Design review: a two-helix minibinder against a PadR-family regulator from Nocardia

The target is a transcriptional regulator of the PadR family, a group of DNA-binding proteins, taken from Nocardia; the sequence used here may be only one domain of it. The binder is a minibinder of 74 residues. Structures and outcomes alike were computed, not measured, so the binding effects described here may differ from what experiments would show.

Target sequence: MRITPTVASVLREFLEDPSRSRYGFELMKCCEIPSGSLYPILARLERAAWIIGQSESIDPVKEGRPPRKHYRLTETGTVAARAALANFSAHLDKLSARLRLPVTD

Starting binder sequence: GGGGEEEDEEEEEELELQIEYIEFDLLEPRYQLAKYLAARASGPKSMEQIAFLRRVIAELQTALDRAKAKLAAL

Predicted complex (target, then binder):
Amino acid sequence: MRITPTVASVLREFLEDPSRSRYGFELMKCCEIPSGSLYPILARLERAAWIIGQSESIDPVKEGRPPRKHYRLTETGTVAARAALANFSAHLDKLSARLRLPVTD
Amino acid sequence: GGGGEEEDEEEEEELELQIEYIEFDLLEPRYQLAKYLAARASGPKSMEQIAFLRRVIAELQTALDRAKAKLAAL
Repeated sequence: MRITPTVASVLREFLEDPSRSRYGFELMKCCEIPSGSLYPILARLERAAWIIGQSESIDPVKEGRPPRKHYRLTETGTVAARAALANFSAHLDKLSARLRLPVTD
Repeated sequence: GGGGEEEDEEEEEELELQIEYIEFDLLEPRYQLAKYLAARASGPKSMEQIAFLRRVIAELQTALDRAKAKLAAL
């Protein structure tokens, strides 16, 4: 799984509460990303089995609306996401240290 | 070299998941928009909500069309 800053933002949101399901609109709003960026990320995470997407269990006739889809981390995904973010953060720390060195010539 | 068919299958599966998720997430805003239109809602707050829902639907539809076009090109 390649971790970009956008993927890291989505993983951080899931890890805020790994047991809580998220809706697509919620993720777009919290991560400040458009649908064209979000859905490729969700597809990769689902294919890797880091998240699962599920429909609401409602009766659309009784509720008077369609069911919504929500996403949550799997147990495997929670462990993997924490490891991936730790590695991503360590990589950023190395880059930041190199960029802080002055160019004196 | 030699991994093109396997990479295409992975991209195909990811695109199919994207399409499924977007199609499902279009259901709620389309439903809400239909409700406003059926009620012939015309107040300023209703018109603002209608415009918002149309923008959301347009964004999702654009993402859907792009994913479908990519899938068709595989």

The site on the target combined helices, strands and a loop. Its helices offered Phe25, Ser35, Tyr39, Pro40, Leu42, Ala43, Arg44, Glu46 and Arg47; its strands offered Ser55, Lys69 and Tyr71; the loop between them ran from Gly64 to Arg68. It was therefore a surface of mixed character, with greasy and aromatic patches, several positive charges and one notable acid, Glu46.

In the starting model, the binder's first helix did most of the work. Its Glu10 and Glu13 paired with target Arg47, Tyr21 sat in the middle against Tyr39, Leu42, Glu46, Lys69 and Tyr71, and Phe24, Leu27, Glu28 and Tyr31 followed the loop. The second helix touched the target more lightly, through Val56, Glu59 and Leu60.

1. The first replacement was Tyr21Asn, on helix 1, and its predicted effect on the binder's hold on the target was a much tighter one. Tyr21 had lain across Tyr39, Leu42, Glu46, Lys69 and Tyr71. Asn21 gave up Leu42 but hydrogen-bonded to both Glu46 and Lys69, while binder Asp25 lost a hydrogen bond to Tyr71. A small polar group probably suited these two charged neighbors better than a large ring. The mutant became the parent.

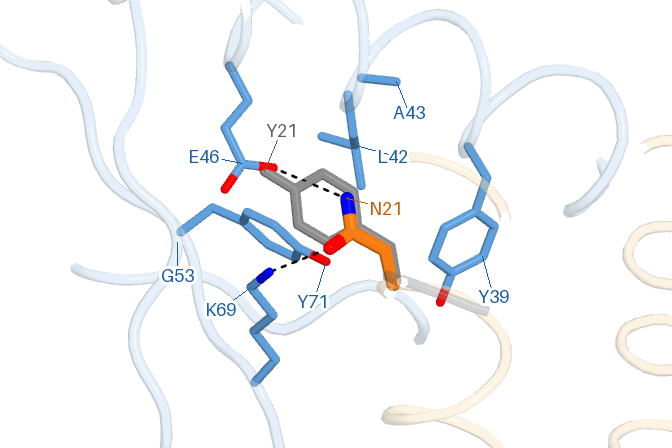
Tyr21Asn in close-up, with the old side chain in gray, the new one in orange and target residues including Tyr39, Glu46, Lys69 and Tyr71 in blue. In every panel, a dashed line is a polar contact in that particular model; the discussion ignores those that don't recur across predictions.

2. Next came the Leu27Arg mutant: no real gain and no real loss in predicted binding. Residue 27, on helix 1, faced target Pro66 in the loop, and both leucine and arginine rested against it. The arginine found no new partner, which may be why so large a change in polarity mattered so little. The parent was kept.

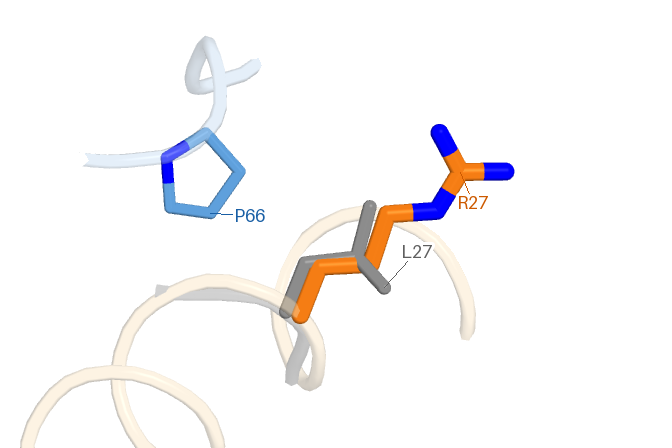
Leu27Arg in close-up, beside target Pro66.

3. The Asn21Gln mutant, modelled in complex with the target, was seemingly a far weaker binder. Gln21 kept a hydrogen bond to Glu46 and added others to the backbone of Leu42 and Ala43, but it lost its contacts with Lys69, including the hydrogen bond. The longer side chain probably could not serve both charged residues as asparagine did. Asn21 stayed in the parent.

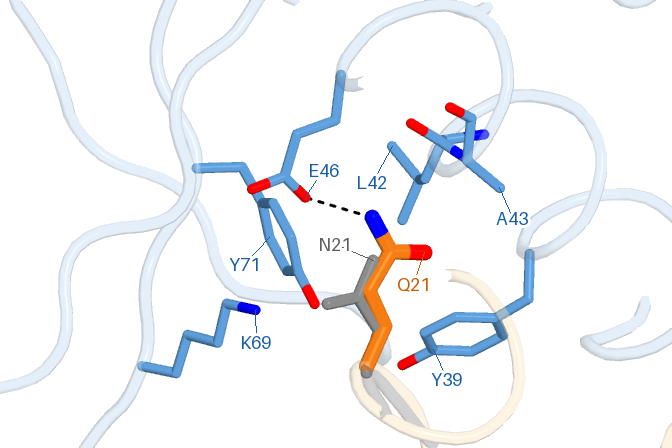
Asn21Gln in close-up, with target Leu42, Ala43, Glu46 and Lys69 among the residues drawn.

4. Ala63Asp, on helix 2, was predicted to improve affinity for the target by a plain margin. Ala63 had only touched Ser35. Asp63 hydrogen-bonded to Ser35 and to the backbone of Gly36, while nearby Glu59 lost its own contacts with Ser35. A polar side chain probably gave this spot the hydrogen bonds that alanine cannot make. The mutant became the new parent.

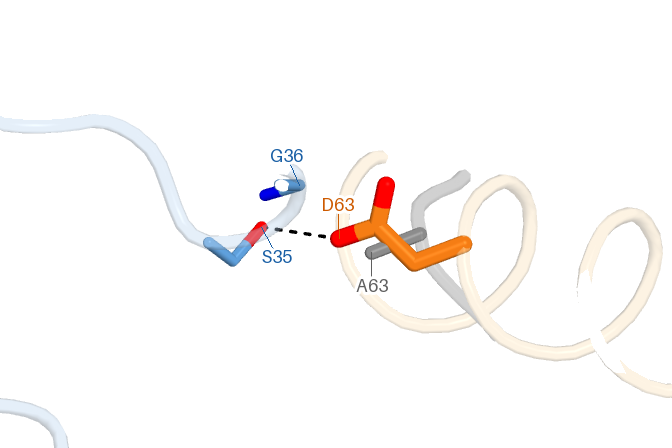
Ala63Asp in close-up, next to target Ser35 and Gly36.

5. Val56Tyr, also on helix 2, was likely, relative to the parent, beneficial for binding the target, and plainly so. Val56 had touched only Phe25; Tyr56 covered Phe25 and Met28, and binder Phe52 came to rest on Phe25 too. On helix 1, Glu28 lost its salt bridge with Arg68. The larger aromatic side chain probably buried more of this greasy patch, enough to outweigh that loss. The mutant was carried forward as the parent.

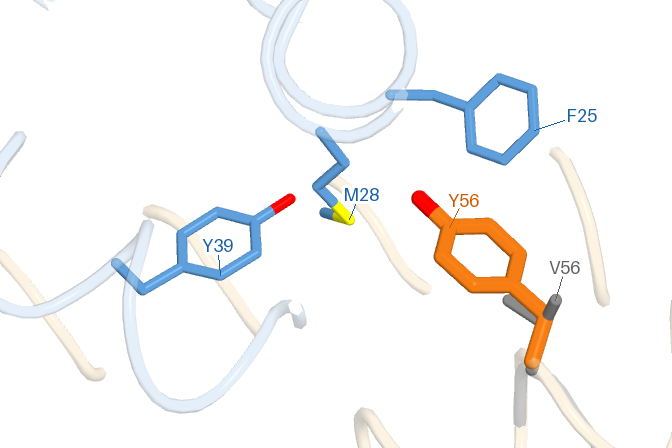
Val56Tyr in close-up, with target Phe25, Met28 and Tyr39.

6. The replacement tried here was Glu28Ile, on helix 1, and the predicted effect was a much looser hold on the target. In the parent, Glu28 lay against Pro66 and Arg68. With isoleucine, the model no longer settled on a trustworthy arrangement of the complex, so no new contacts can be read. Losing a negative charge beside Arg68 may have contributed. The parent was unchanged.

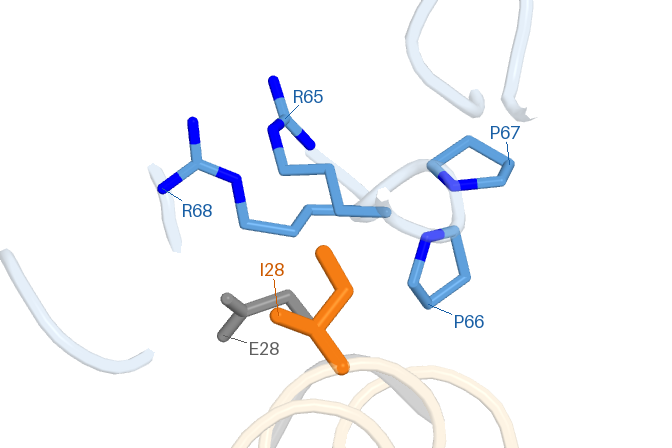
Glu28Ile in close-up, laid onto the earlier design's pose, near target Arg65, Pro66, Pro67 and Arg68.

7. Then the Tyr31His mutant: neither better nor worse in predicted binding. At the end of helix 1, Tyr31 rested on Arg65 and Pro66. His31 kept both, reached Gly64 and hydrogen-bonded to its backbone, and binder Lys35 made a similar bond; Glu28, however, lost its contact with Pro66. Both side chains are flat rings with some polarity, which may explain the tie. The parent was retained.

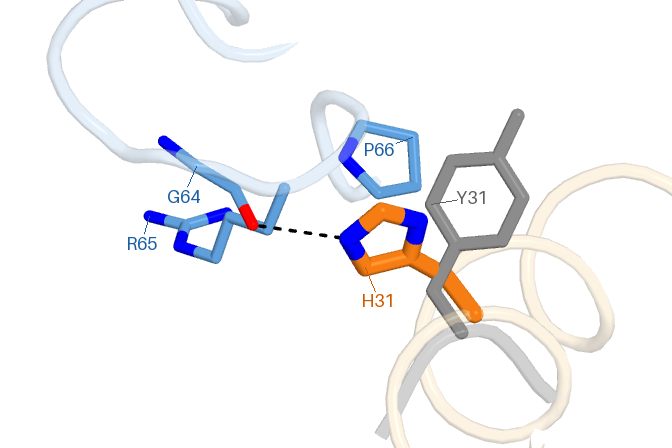
Tyr31His in close-up, against target Gly64, Arg65 and Pro66.

8. The Tyr56Lys mutant, modelled in complex with the target, was seemingly a weaker binder. Lys56 still touched Phe25 but lost Met28, and Phe52 let go of Phe25, although Leu60 gained contact with it. A flexible, charged side chain probably covered this greasy patch less well than an aromatic ring. Tyr56 remained in the parent.

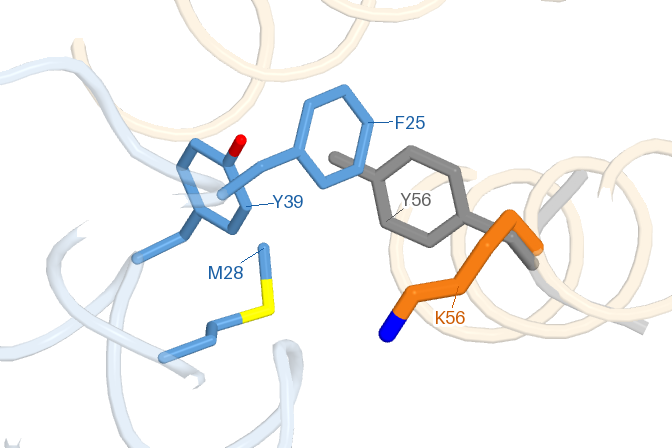
Tyr56Lys in close-up, with target Phe25, Met28 and Tyr39.

9. Asn21Tyr, which restored the starting residue in the improved background, was predicted to weaken affinity for the target. Tyr21 regained contact with Leu42 and kept a hydrogen bond to Glu46, and Glu20 formed a salt bridge with Lys69. Even so, the hydrogen bond from residue 21 to Lys69 was gone. That loss probably counted for more than the extra contact from the ring. The parent kept Asn21.

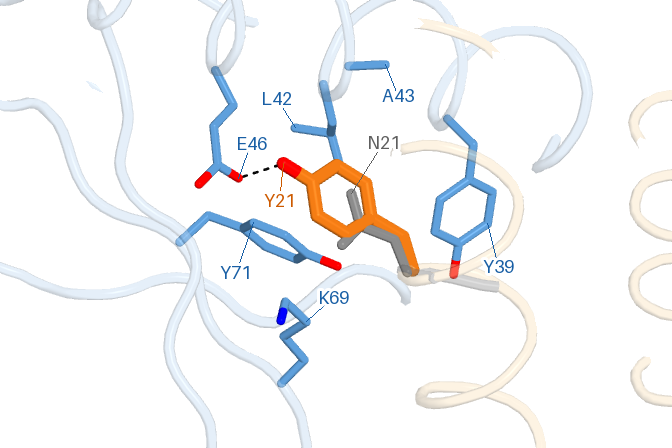
Asn21Tyr in close-up, with target Leu42, Glu46, Lys69 and Tyr71 among the residues drawn.

10. Ser46Ala, on helix 2, was likely, relative to the parent, neutral for binding the target. Neither serine nor alanine had a lasting contact with the target. With both side chains small and away from the interface, little change would be expected. The parent stood.

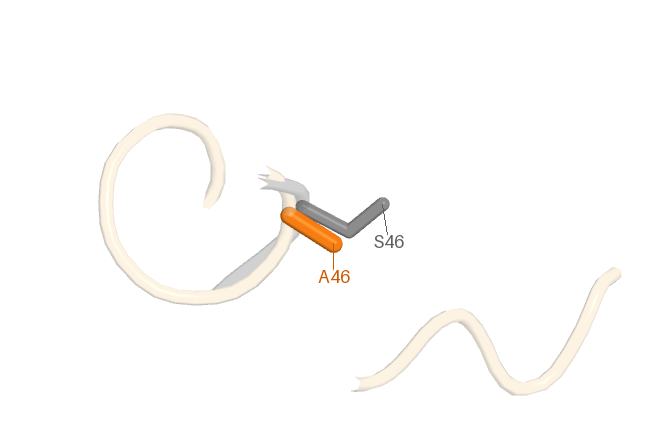
Ser46Ala in close-up, with no target residue near enough to be drawn.

11. The replacement was Glu14Arg, on helix 1, and its predicted effect was a looser hold on the target. Glu14 had lain against Arg44 and Arg47 and formed a salt bridge with Arg47. Arg14 instead sat against Ala43 and Arg44, and Glu28 lost its contact with Pro66. Putting a positive charge among target arginines probably replaced attraction with repulsion. The parent was left as it was.

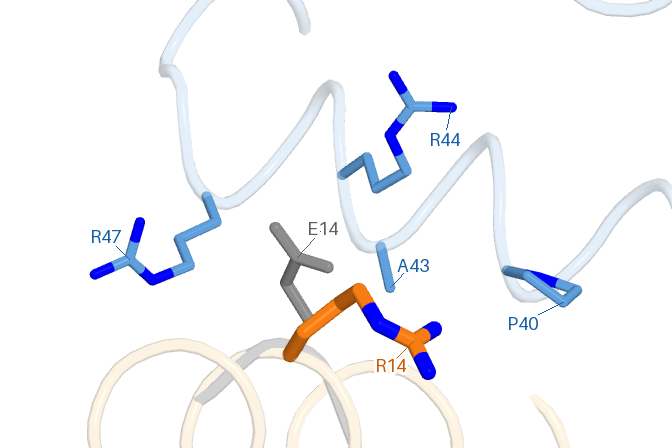
Glu14Arg in close-up, around target Pro40, Ala43, Arg44 and Arg47.

12. The Glu10Arg mutant followed: no gain and no loss in predicted binding. Glu10, near the start of helix 1, had a salt bridge with Arg47. Arg10 stayed near that residue but brought a like charge to it, so the contacts alone would have suggested some harm. Perhaps Glu13 and Glu14, which also paired with Arg47, made up for the change. The parent did not move.

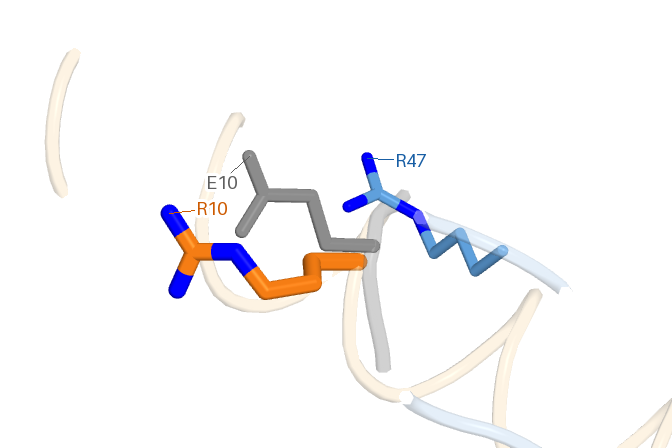
Glu10Arg in close-up, beside target Arg47.

13. The Glu23Gln mutant, modelled in complex with the target, was seemingly no different as a binder. Residue 23 is on helix 1, yet neither side chain held a steady contact with the target. Removing a charge that had no partner there would be expected to matter little. The parent was kept.

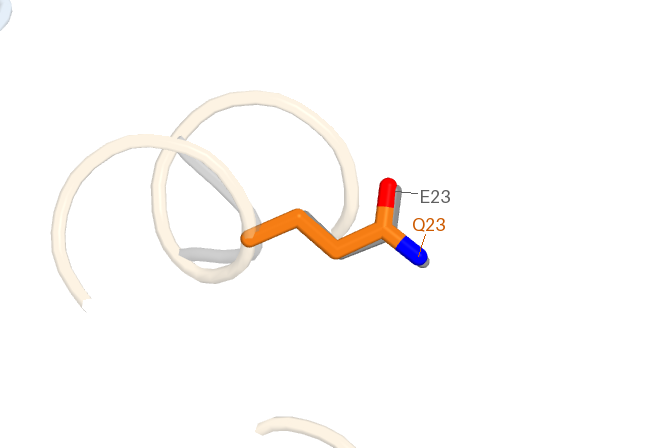
Glu23Gln in close-up, with no target residue near enough to be drawn.

14. Asp63Ser was predicted to leave affinity for the target about as it was. Ser63 kept the hydrogen bonds to Ser35 and to the backbone of Gly36. Nearby, Glu59 touched Pro34 and its backbone hydrogen-bonded to Ser35, while Glu28 lost Pro66. The negative charge at position 63 was apparently not essential, provided a polar group remained. Asp63 stayed in the parent.

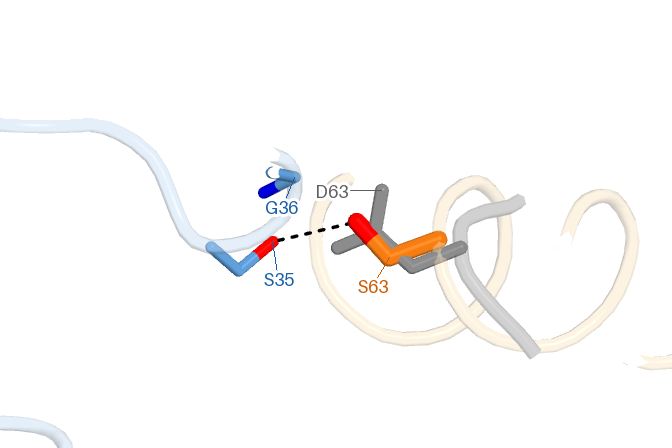
Asp63Ser in close-up, next to target Ser35 and Gly36.

15. Phe52Trp, on helix 2, was likely, relative to the parent, neutral for binding the target. Both side chains rested on Phe25. One aromatic ring system probably did the job of the other here, with the larger size bringing no clear benefit. The parent was retained.

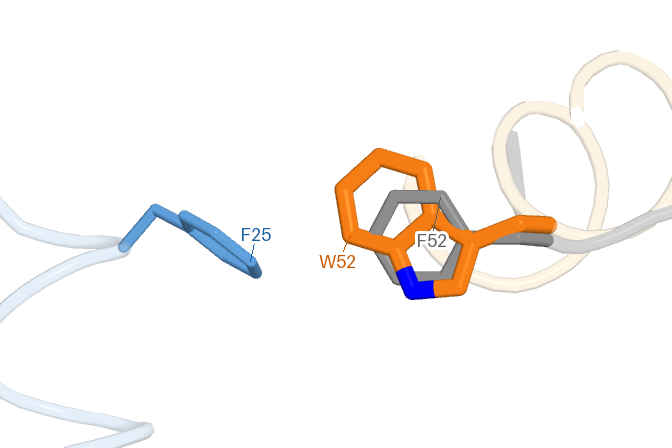
Phe52Trp in close-up, against target Phe25.

16. The replacement was Asn21Glu, and its predicted effect was a much looser hold on the target. Asn21 had hydrogen-bonded to Glu46 and Lys69; with glutamate, no dependable model of the complex emerged, so its contacts cannot be compared. Repulsion between the new negative charge and Glu46 is a plausible cause, even with Lys69 close by. The parent was unchanged.

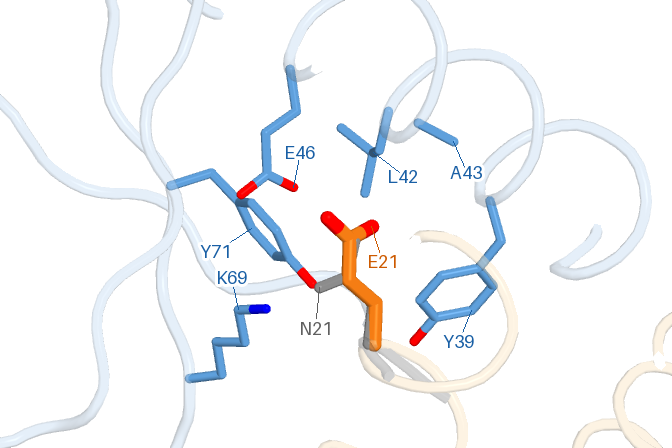
Asn21Glu in close-up, with target Tyr39, Glu46, Lys69 and Tyr71 among the residues drawn.

17. The Glu20Trp mutant was a drop, with far worse predicted binding. Glu20, on helix 1, made only marginal contact with Lys69 in the parent, and the tryptophan version gave no reliable pose. So slight a contact does not account for so large a loss; the bulk of the new side chain may have been hard to accommodate. The parent kept Glu20.

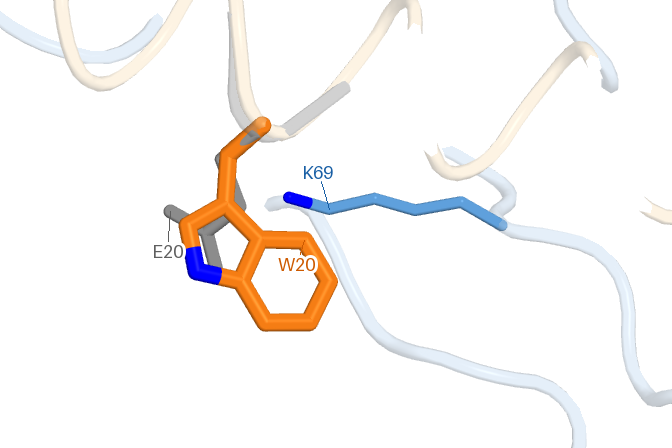
Glu20Trp in close-up, laid onto the earlier design's pose, near target Lys69.

18. The Asp63Thr mutant, modelled in complex with the target, was seemingly about equal to the parent as a binder. Thr63 kept the hydrogen bonds to Ser35 and to the backbone of Gly36, and also lay against Gly36. As with serine, Glu59 gained contacts with Pro34 and Ser35, and Glu28 lost Pro66. A small hydroxyl side chain again appeared to be an adequate substitute. Asp63 was retained.

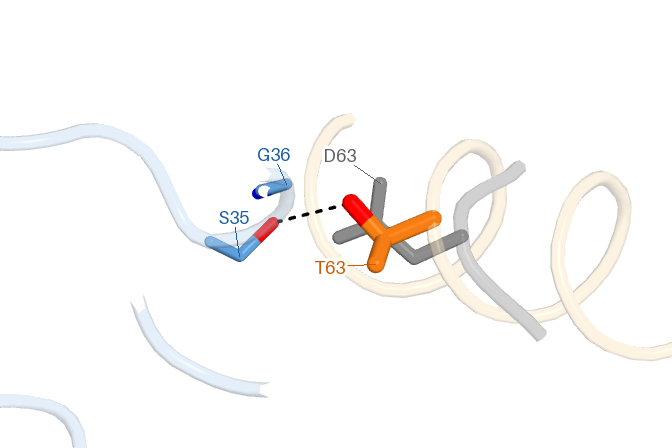
Asp63Thr in close-up, next to target Ser35 and Gly36.

19. Phe52Ile was predicted to weaken affinity for the target by a large margin. Phe52 had rested on Phe25; Ile52 had no lasting contact with the target, and Glu28 lost Pro66 as well. Isoleucine is greasy but smaller and not aromatic, so it probably could not replace the ring against Phe25. The parent stood.

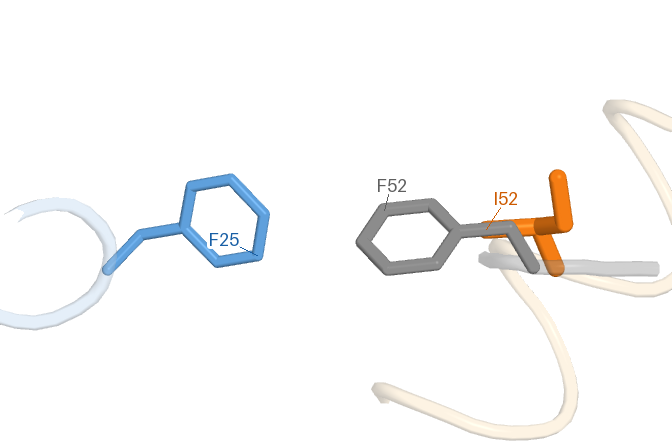
Phe52Ile in close-up, against target Phe25.

The best design overall was thus the parent that emerged from Val56Tyr, carrying Tyr21Asn + Ala63Asp + Val56Tyr. It was predicted to bind far better than the starting design. Each replacement had been added singly, so each gain belongs to that change in the background where it was made.

Final binder sequence: GGGGEEEDEEEEEELELQIENIEFDLLEPRYQLAKYLAARASGPKSMEQIAFLRRYIAELQTDLDRAKAKLAAL

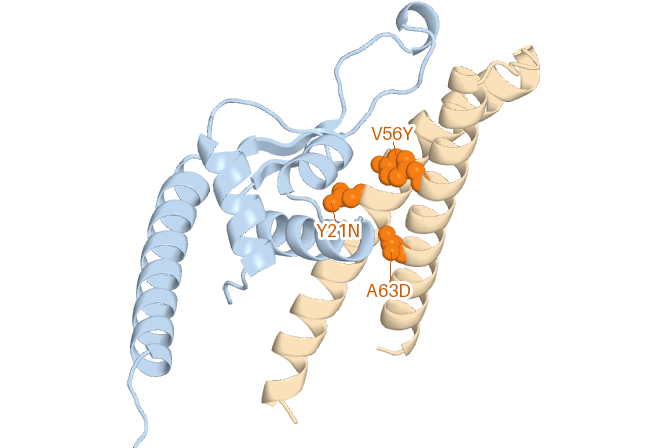
The whole final complex, with the target in pale blue, the binder in pale orange and the side chains changed from the start shown as orange spheres.

For this target, the predictions favor a binder with a precise polar contact at the center and aromatic cover at the side. Position 21 was the most demanding: asparagine, which hydrogen-bonded to both Glu46 and Lys69, was preferred over tyrosine, glutamine and glutamate. Near Phe25 and Met28, position 56 favored tyrosine over valine or lysine, and position 52 accepted phenylalanine or tryptophan but not isoleucine. Position 63 wanted a small polar side chain that could hydrogen-bond to Ser35 and the backbone of Gly36; aspartate, serine and threonine looked about equal.

Along the arginine-rich side, the predictions favor keeping Glu14, and a positive charge there is best avoided. Glu10 was more forgiving, since reversing its charge cost nothing clear. Glu28, close to Arg68, is also worth keeping, though isoleucine was the only alternative tried. Tryptophan at position 20 should be avoided, for reasons the contacts leave open. Positions 27 and 31, along the loop, tolerated the changes tried and may offer room for other needs.